# Mutations in a minibinder designed against a Rid family hydrolase

The target was a Rid family hydrolase from Gammaproteobacteria.

Target sequence: GQMPTVPETNEMLLGTFSEQTHRVMQNLAIVLEAVGSGFEHVVQSRVFITNMGHFEEVNGVYASYFEDPLPTRTCIGVTGLAGGADVEVDMIAWIPPAK

Starting binder sequence: SRELLLEVLESGEDREISLSDNLRLLFPRRDEDGFIEVVLYTRDDNGKIHILAVVPVIIPDEEEEQ

A model of the two together, with the target as the first chain:
């Protein structure tokens, strides 16, 4: 049957669109925290998806990492991404003064 | 942290910081536009680099905080 399990090869290591989105956002969070920033300081983001039929799934996970208001975002459907990924997120953030 | 990032920028060199055994950050030199691309990556036992994230960030120079 069809199971949304992680594939066994490079594709299987990436998982579902939701899992890939979580992984991407968690990696971004690590960078932002390390530099003293956070998702509330993101000024622009770009979301790249290899299958726009999964847009709502990806968007739901993506949005869960932000508090209102969300940053300006461009969502783009692409034919493919490096490494066989199905989701990629780029961000530009500023670093606030230390409190 | 921000203090670590500022220290790297003042040195004028690319810096690398270990977050854990296999997880690292690279802070490239600040360009003229004030953008810095922070790279999160891992390094496997064979020395191969796996880039997990590249984040351009803007660091204000204490100008327009107010």
């Amino acid at each position: 049957g069809q199971m949304p399990t992680v594939p066994e090869t490079n594709e299987m290591l990436l998982g579902t669109f939701s899992e890939q989105t979580h992984r991407v956002m968690q990696n971004l969070a690590i960078v932002l925290e390390a530099v003293g920033s956070g998702f509330e300081h993101v000024v622009q983001s770009r979301v790249f998806i290899t299958n726009m039929g999964h847009f709502e799934e990806v968007n739901g996970v993506y949005a869960s990492y932000f508090e209102d208001p969300l940053p300006t975002r461009t969502c783009i459907g692409v034919t493919g991404l490096a490494g066989g990924a199905d989701v990629e997120v780029d961000m530009i953030a500023w670093i606030p003064p230390a409190k | 942290s921000r203090e670590l990032l500022l220290e790297v920028l003042e040195s004028g060199e690319d810096r690398e910081i270990s977050l854990s055994d296999n997880l690292r950050l690279l802070f490239p030199r600040r360009d003229e536009d004030g953008f810095i691309e922070v790279v999160l990556y891992t390094r496997d036992d064979n020395g191969k680099i796996h880039i997990l994230a590249v984040v351009p960030v803007i660091i204000p120079d204490e100008e327009e905080e107010q």

All structures and outcomes described here are computational predictions, and no affinity was measured.

Trial 1. P60M, in a loop of the binder, left predicted binding about the same. Neither the starting design nor the mutant could be placed reliably on the target, so no contacts could be compared. The starting design remained the reference, the best design so far.

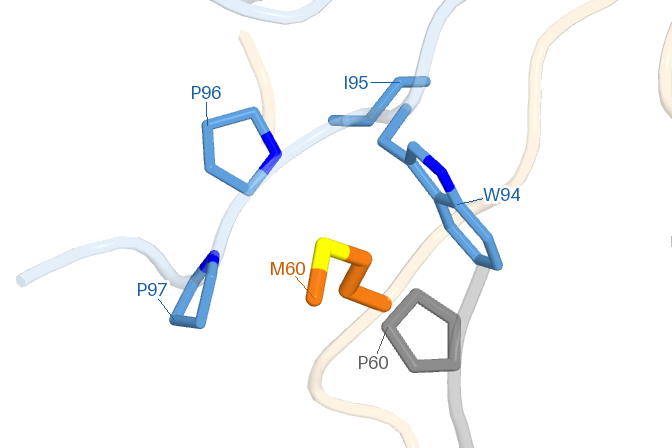
P60M near target W94, I95, P96 and P97, with the old side chain in gray, the new one in orange and target residues in blue. These views use one predicted model apiece and draw its polar contacts as dashes; the text goes by what most predictions agree on, which may be fewer bonds.

Trial 2. R2F, in the binder's first helix, was expected neither to help nor to hurt. An aromatic ring replaced a positive charge, but the binder's position on the target stayed uncertain. The mutation was not kept.

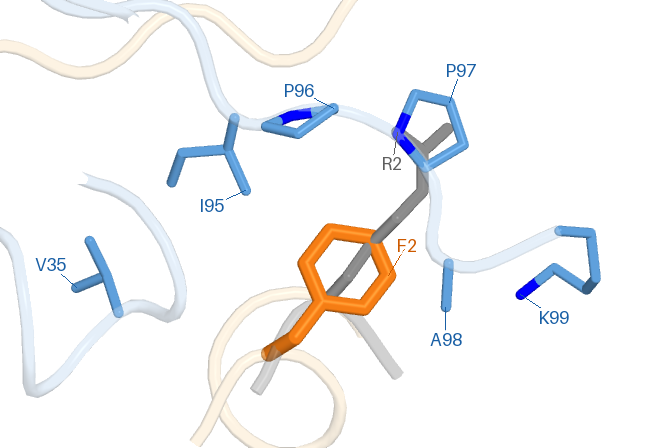
R2F with target V35 and the stretch from I95 to K99.

Trial 3. R29P, in the binder's second strand, was predicted to strengthen binding. The binder now took a defined position, although P29 itself made no consistent contact with the target. Proline restricts the backbone and may have acted through the binder's own shape, but the contacts did not establish a cause. This design became the reference.

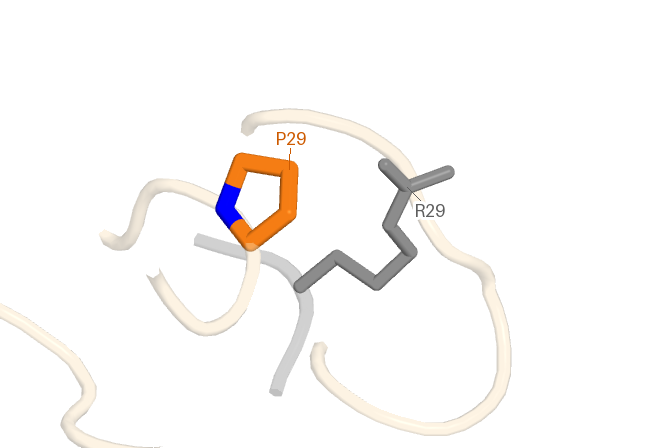
R29P, with no target residue close enough to be drawn.

Trial 4. P56T, in the fourth strand, was expected to help. Binder P56 had packed against target I92 and formed a backbone hydrogen bond with target A93. Threonine kept both and added backbone bonding to target M91. Proline lacks an amide hydrogen, so replacing it probably let the binder strand pair more fully with the target strand. Binder L52 and A53 also gained packing against target N27 and L28, respectively, while binder L25 lost target A34. P56T was carried forward.

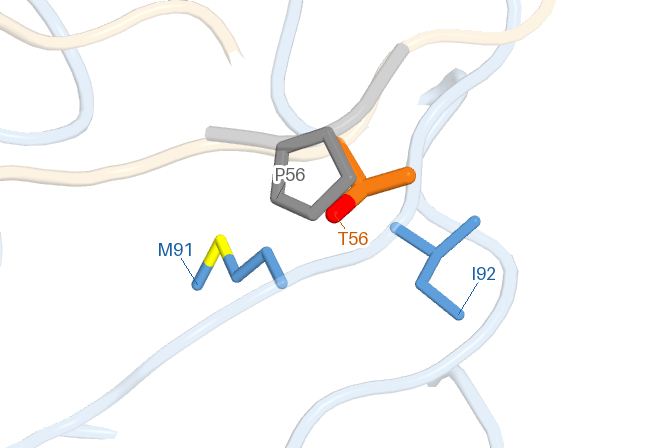
P56T beside target M91 and I92.

Trial 5. L19Q, L40W, T56S and V57M together were predicted to weaken binding, and the binder no longer had a reliable placement. In the reference, binder L19 had grazed target I30 and A34, L40 had packed against target N27, I30 and V31, T56 had paired with the target strand, and V57 had rested on target I95. Tryptophan may have crowded the helical surface, or serine may have supported the strand less well than threonine, but no single cause could be separated. All four were discarded.

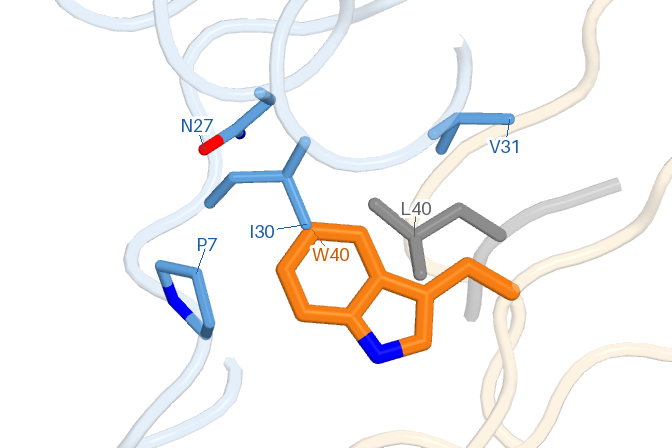
L40W with target P7, N27, I30 and V31.

Trial 6. L19I, in the first strand, made little difference to predicted binding. Leucine had only brushed target I30 and A34, and isoleucine made no lasting contact, suggesting that this peripheral interaction contributed little. The reference was unchanged.

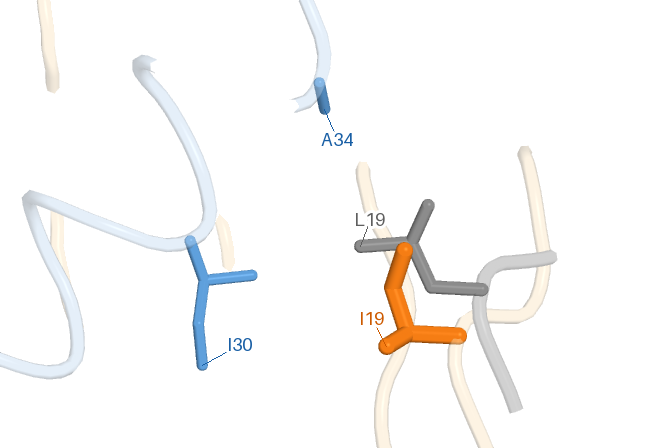
L19I near target I30 and A34.

Trial 7. I58R and P60M, in the fourth strand and the following loop, were jointly predicted to strengthen binding. Binder R58 gave up isoleucine's packing against target I92 but retained contact with W94 and backbone hydrogen bonds to A93 and I95. Binder P60 had packed against target W94, whereas M60 also reached P97 and formed a backbone hydrogen bond with I95. Elsewhere, binder V55 gained target M91 and binder E65 gained target P97.

Removing another proline plausibly extended the strand pairing. However, P60M had been tested alone only in the poorly placed starting design, so the credit could not be divided. Both mutations entered the reference.

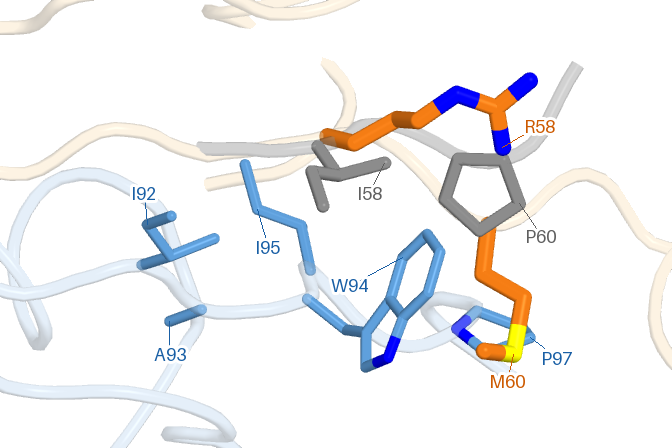
I58R and P60M along target I92, A93, W94, I95 and P97.

Trial 8. L40S, in the third strand, was expected to hurt substantially. Leucine had packed against target N27, I30 and V31, while serine only grazed V31. Binder L25 lost its contact with target V31 as well. A small polar side chain probably left this largely hydrophobic helical patch poorly covered. L40 was retained.

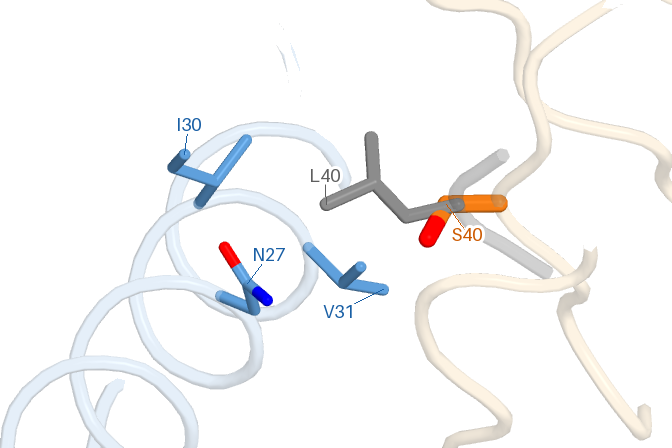
L40S facing target N27, I30 and V31.

Trial 9. The combination of E10R, F35W, V54T and I59F was expected to help. In the third strand, binder F35 had only skimmed target I92, whereas the larger W35 packed against both I92 and W94. Binder position 10 made no consistent target contact before or after. T54, like valine, lightly touched target L28, D90 and M91, and now also G1, while F59 kept isoleucine's packing against target I95. Binder D61 gained contact with target P97 as E65 lost it, and binder L5 lost target I95.

The added tryptophan packing was a plausible source of the gain, but no variant isolated it. All four mutations were carried forward.

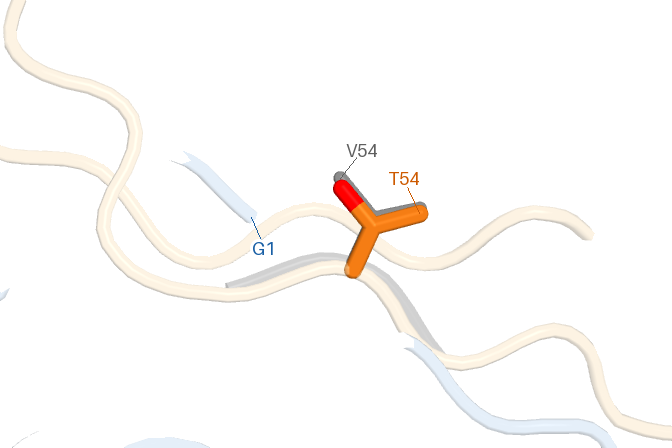
V54T with target G1.

Trial 10. R2A with L40A was predicted to weaken binding sharply. Binder R2 had hydrogen-bonded to the backbone of target P96 and packed against A98, but A2 merely brushed target A34. Binder A40 kept only a faint contact with target V31, which binder L25 lost. New contacts from binder V38, T42 and L52 to target V35, N10 and P7, respectively, did not compensate. The resemblance to L40S suggested that shrinking position 40 was again costly, although R2A may have contributed. Neither mutation was kept.

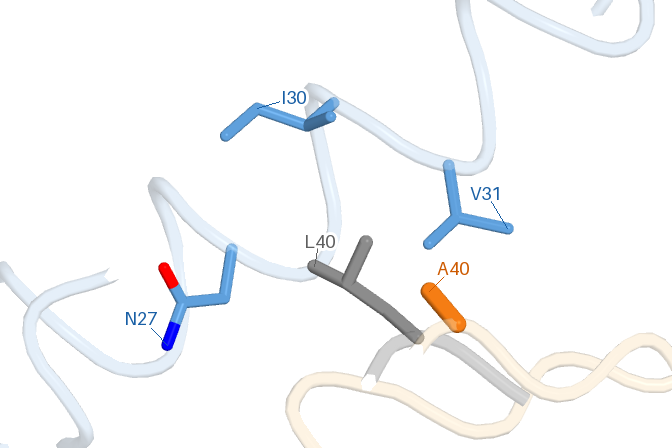
L40A facing target N27, I30 and V31.

Trial 11. F59H left predicted binding essentially unchanged. Histidine packed against target I95, as phenylalanine and isoleucine had before it, so this fourth-strand position appeared to tolerate a more polar ring. The reference kept F59.

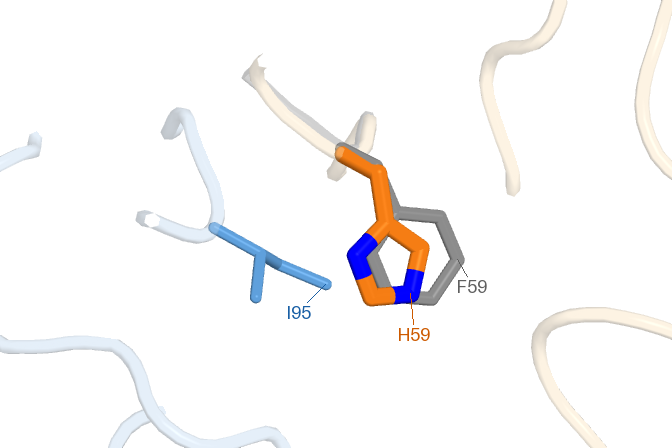
F59H beside target I95.

Trial 12. P28E, in the second strand, was predicted to strengthen binding. Neither proline nor glutamate had a consistent target contact. Binder V38 gained packing against target V35, while binder L25, F27 and T56 lost packing against target V31, V35 and I92, respectively. These shifts did not clearly explain the gain, which may have arisen within the binder's own sheet. The mutant became the reference.

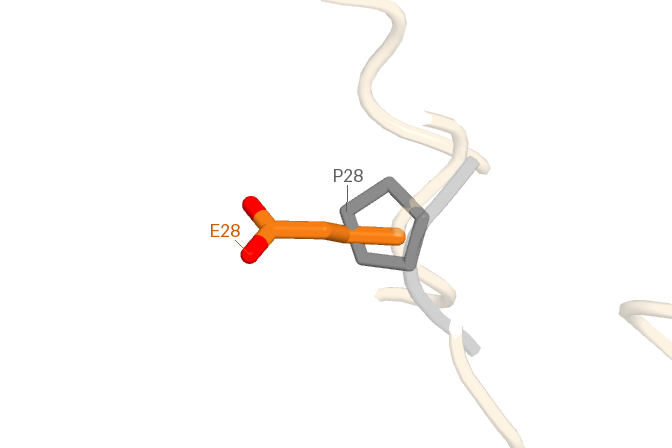
P28E, with no target residue close enough to be drawn.

Trial 13. D33T, in a binder loop, was expected to have little effect. Neither side chain engaged the target consistently, and a new backbone hydrogen bond between binder S1 and target A34 brought no evident benefit. The mutation was dropped.

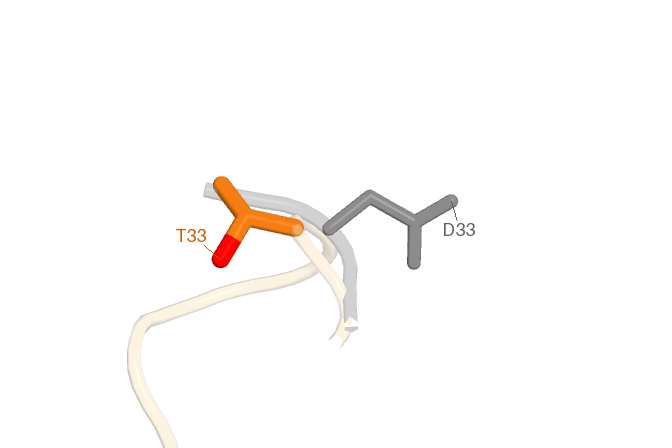
D33T, with no target residue close enough to be drawn.

Trial 14. F27H, A53I, F59W and M60G together were expected to hurt severely, and no reliable binding arrangement remained. Binder F27 had only grazed target V35, but A53 had packed against target N27 and L28, and F59 against target I95. Binder M60 had covered target W94, P96 and P97 while hydrogen-bonding to the backbone of I95. Isoleucine or tryptophan may have been too bulky, and glycine would have removed the methionine packing and loosened the loop. The individual effects were unresolved, and the reference stood.

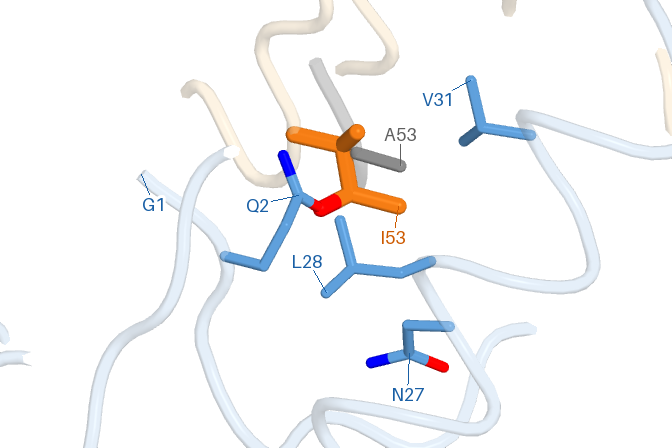
A53I with target G1, Q2, N27, L28 and V31.

Trial 15. V38Y, in the third strand, was predicted to weaken binding greatly. Tyrosine packed against target V31 and V35 just as valine had, and binder L25 regained target V31. However, binder W35 lost target W94, and binder T54 lost the backbone hydrogen bond it had by then formed with target M91. The larger ring probably displaced the binder enough to disturb its fit along the target strand. V38 was retained.

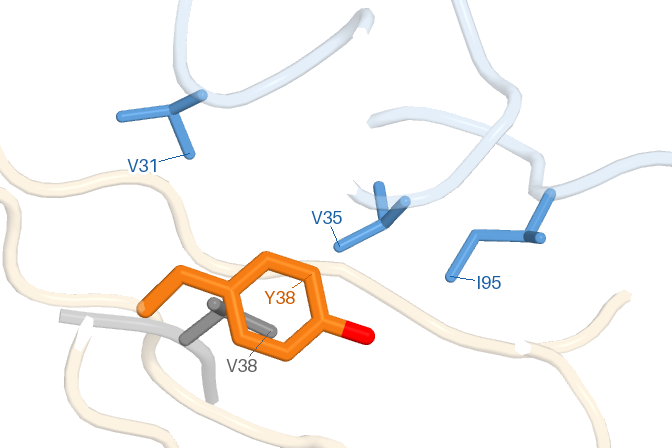
V38Y with target V31, V35 and I95.

Trial 16. E3R, in the first helix, produced no clear change in predicted binding. Neither residue made a persistent target contact, consistent with the charge reversal mattering little. It was not adopted.

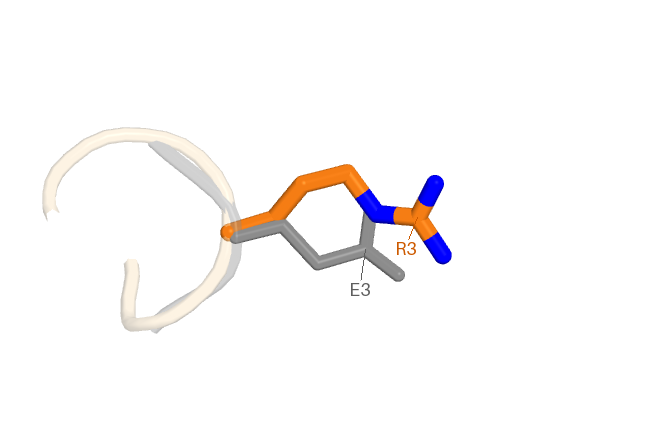
E3R, with no target residue close enough to be drawn.

The best design overall was the reference established in trial 12, which carried E10R, P28E, R29P, F35W, V54T, P56T, I58R, I59F and P60M. It was predicted to bind far more strongly than the starting design, with a confidently modelled interface.

Final binder sequence: SRELLLEVLRSGEDREISLSDNLRLLFEPRDEDGWIEVVLYTRDDNGKIHILATVTVRFMDEEEEQ

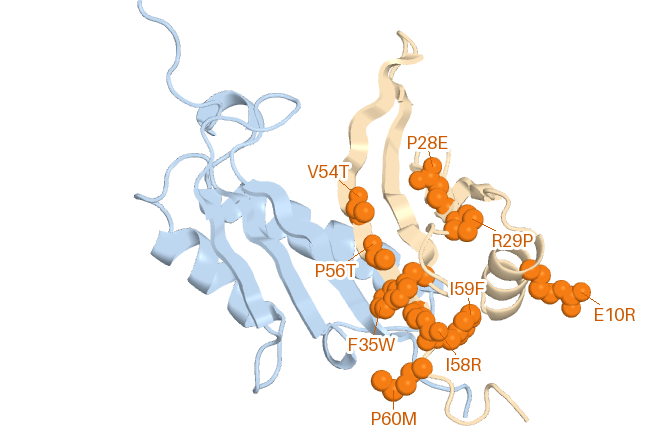
The whole final complex, with the target in pale blue, the binder in pale orange and side chains that differ from the start as orange spheres.

The predictions favored a binder that paired a strand with target residues M91 to I95 and covered the neighboring helical surface. Binder T54, T56, R58 and M60 supplied the backbone hydrogen bonds, and both gains in this segment's pairing accompanied removal of a proline, at 56 and at 60. Hydrophobic packing surrounded the paired strands: binder V55 lay against target V31 and M91, V57 and F59 against I95, W35 against I92 and W94, and M60 against W94, P96 and P97. Histidine served about as well as phenylalanine at binder position 59.

On the helical surface, the predictions favored nonpolar side chains of matching size: leucine at binder position 40 against target N27, I30 and V31, and valine at 38 against target V31 and V35. Binder L52 and A53 covered target N27 and L28, while binder L5 and R2 reached target V35 and A98, respectively. Away from the interface, glutamate at binder position 28 and proline at 29 were favored for reasons the contacts did not reveal. The clearest changes to avoid were a small residue at 40 and a bulky ring at 38. Enlarging A53 and replacing M60 with glycine were also suspect, although they were tested only together with other mutations.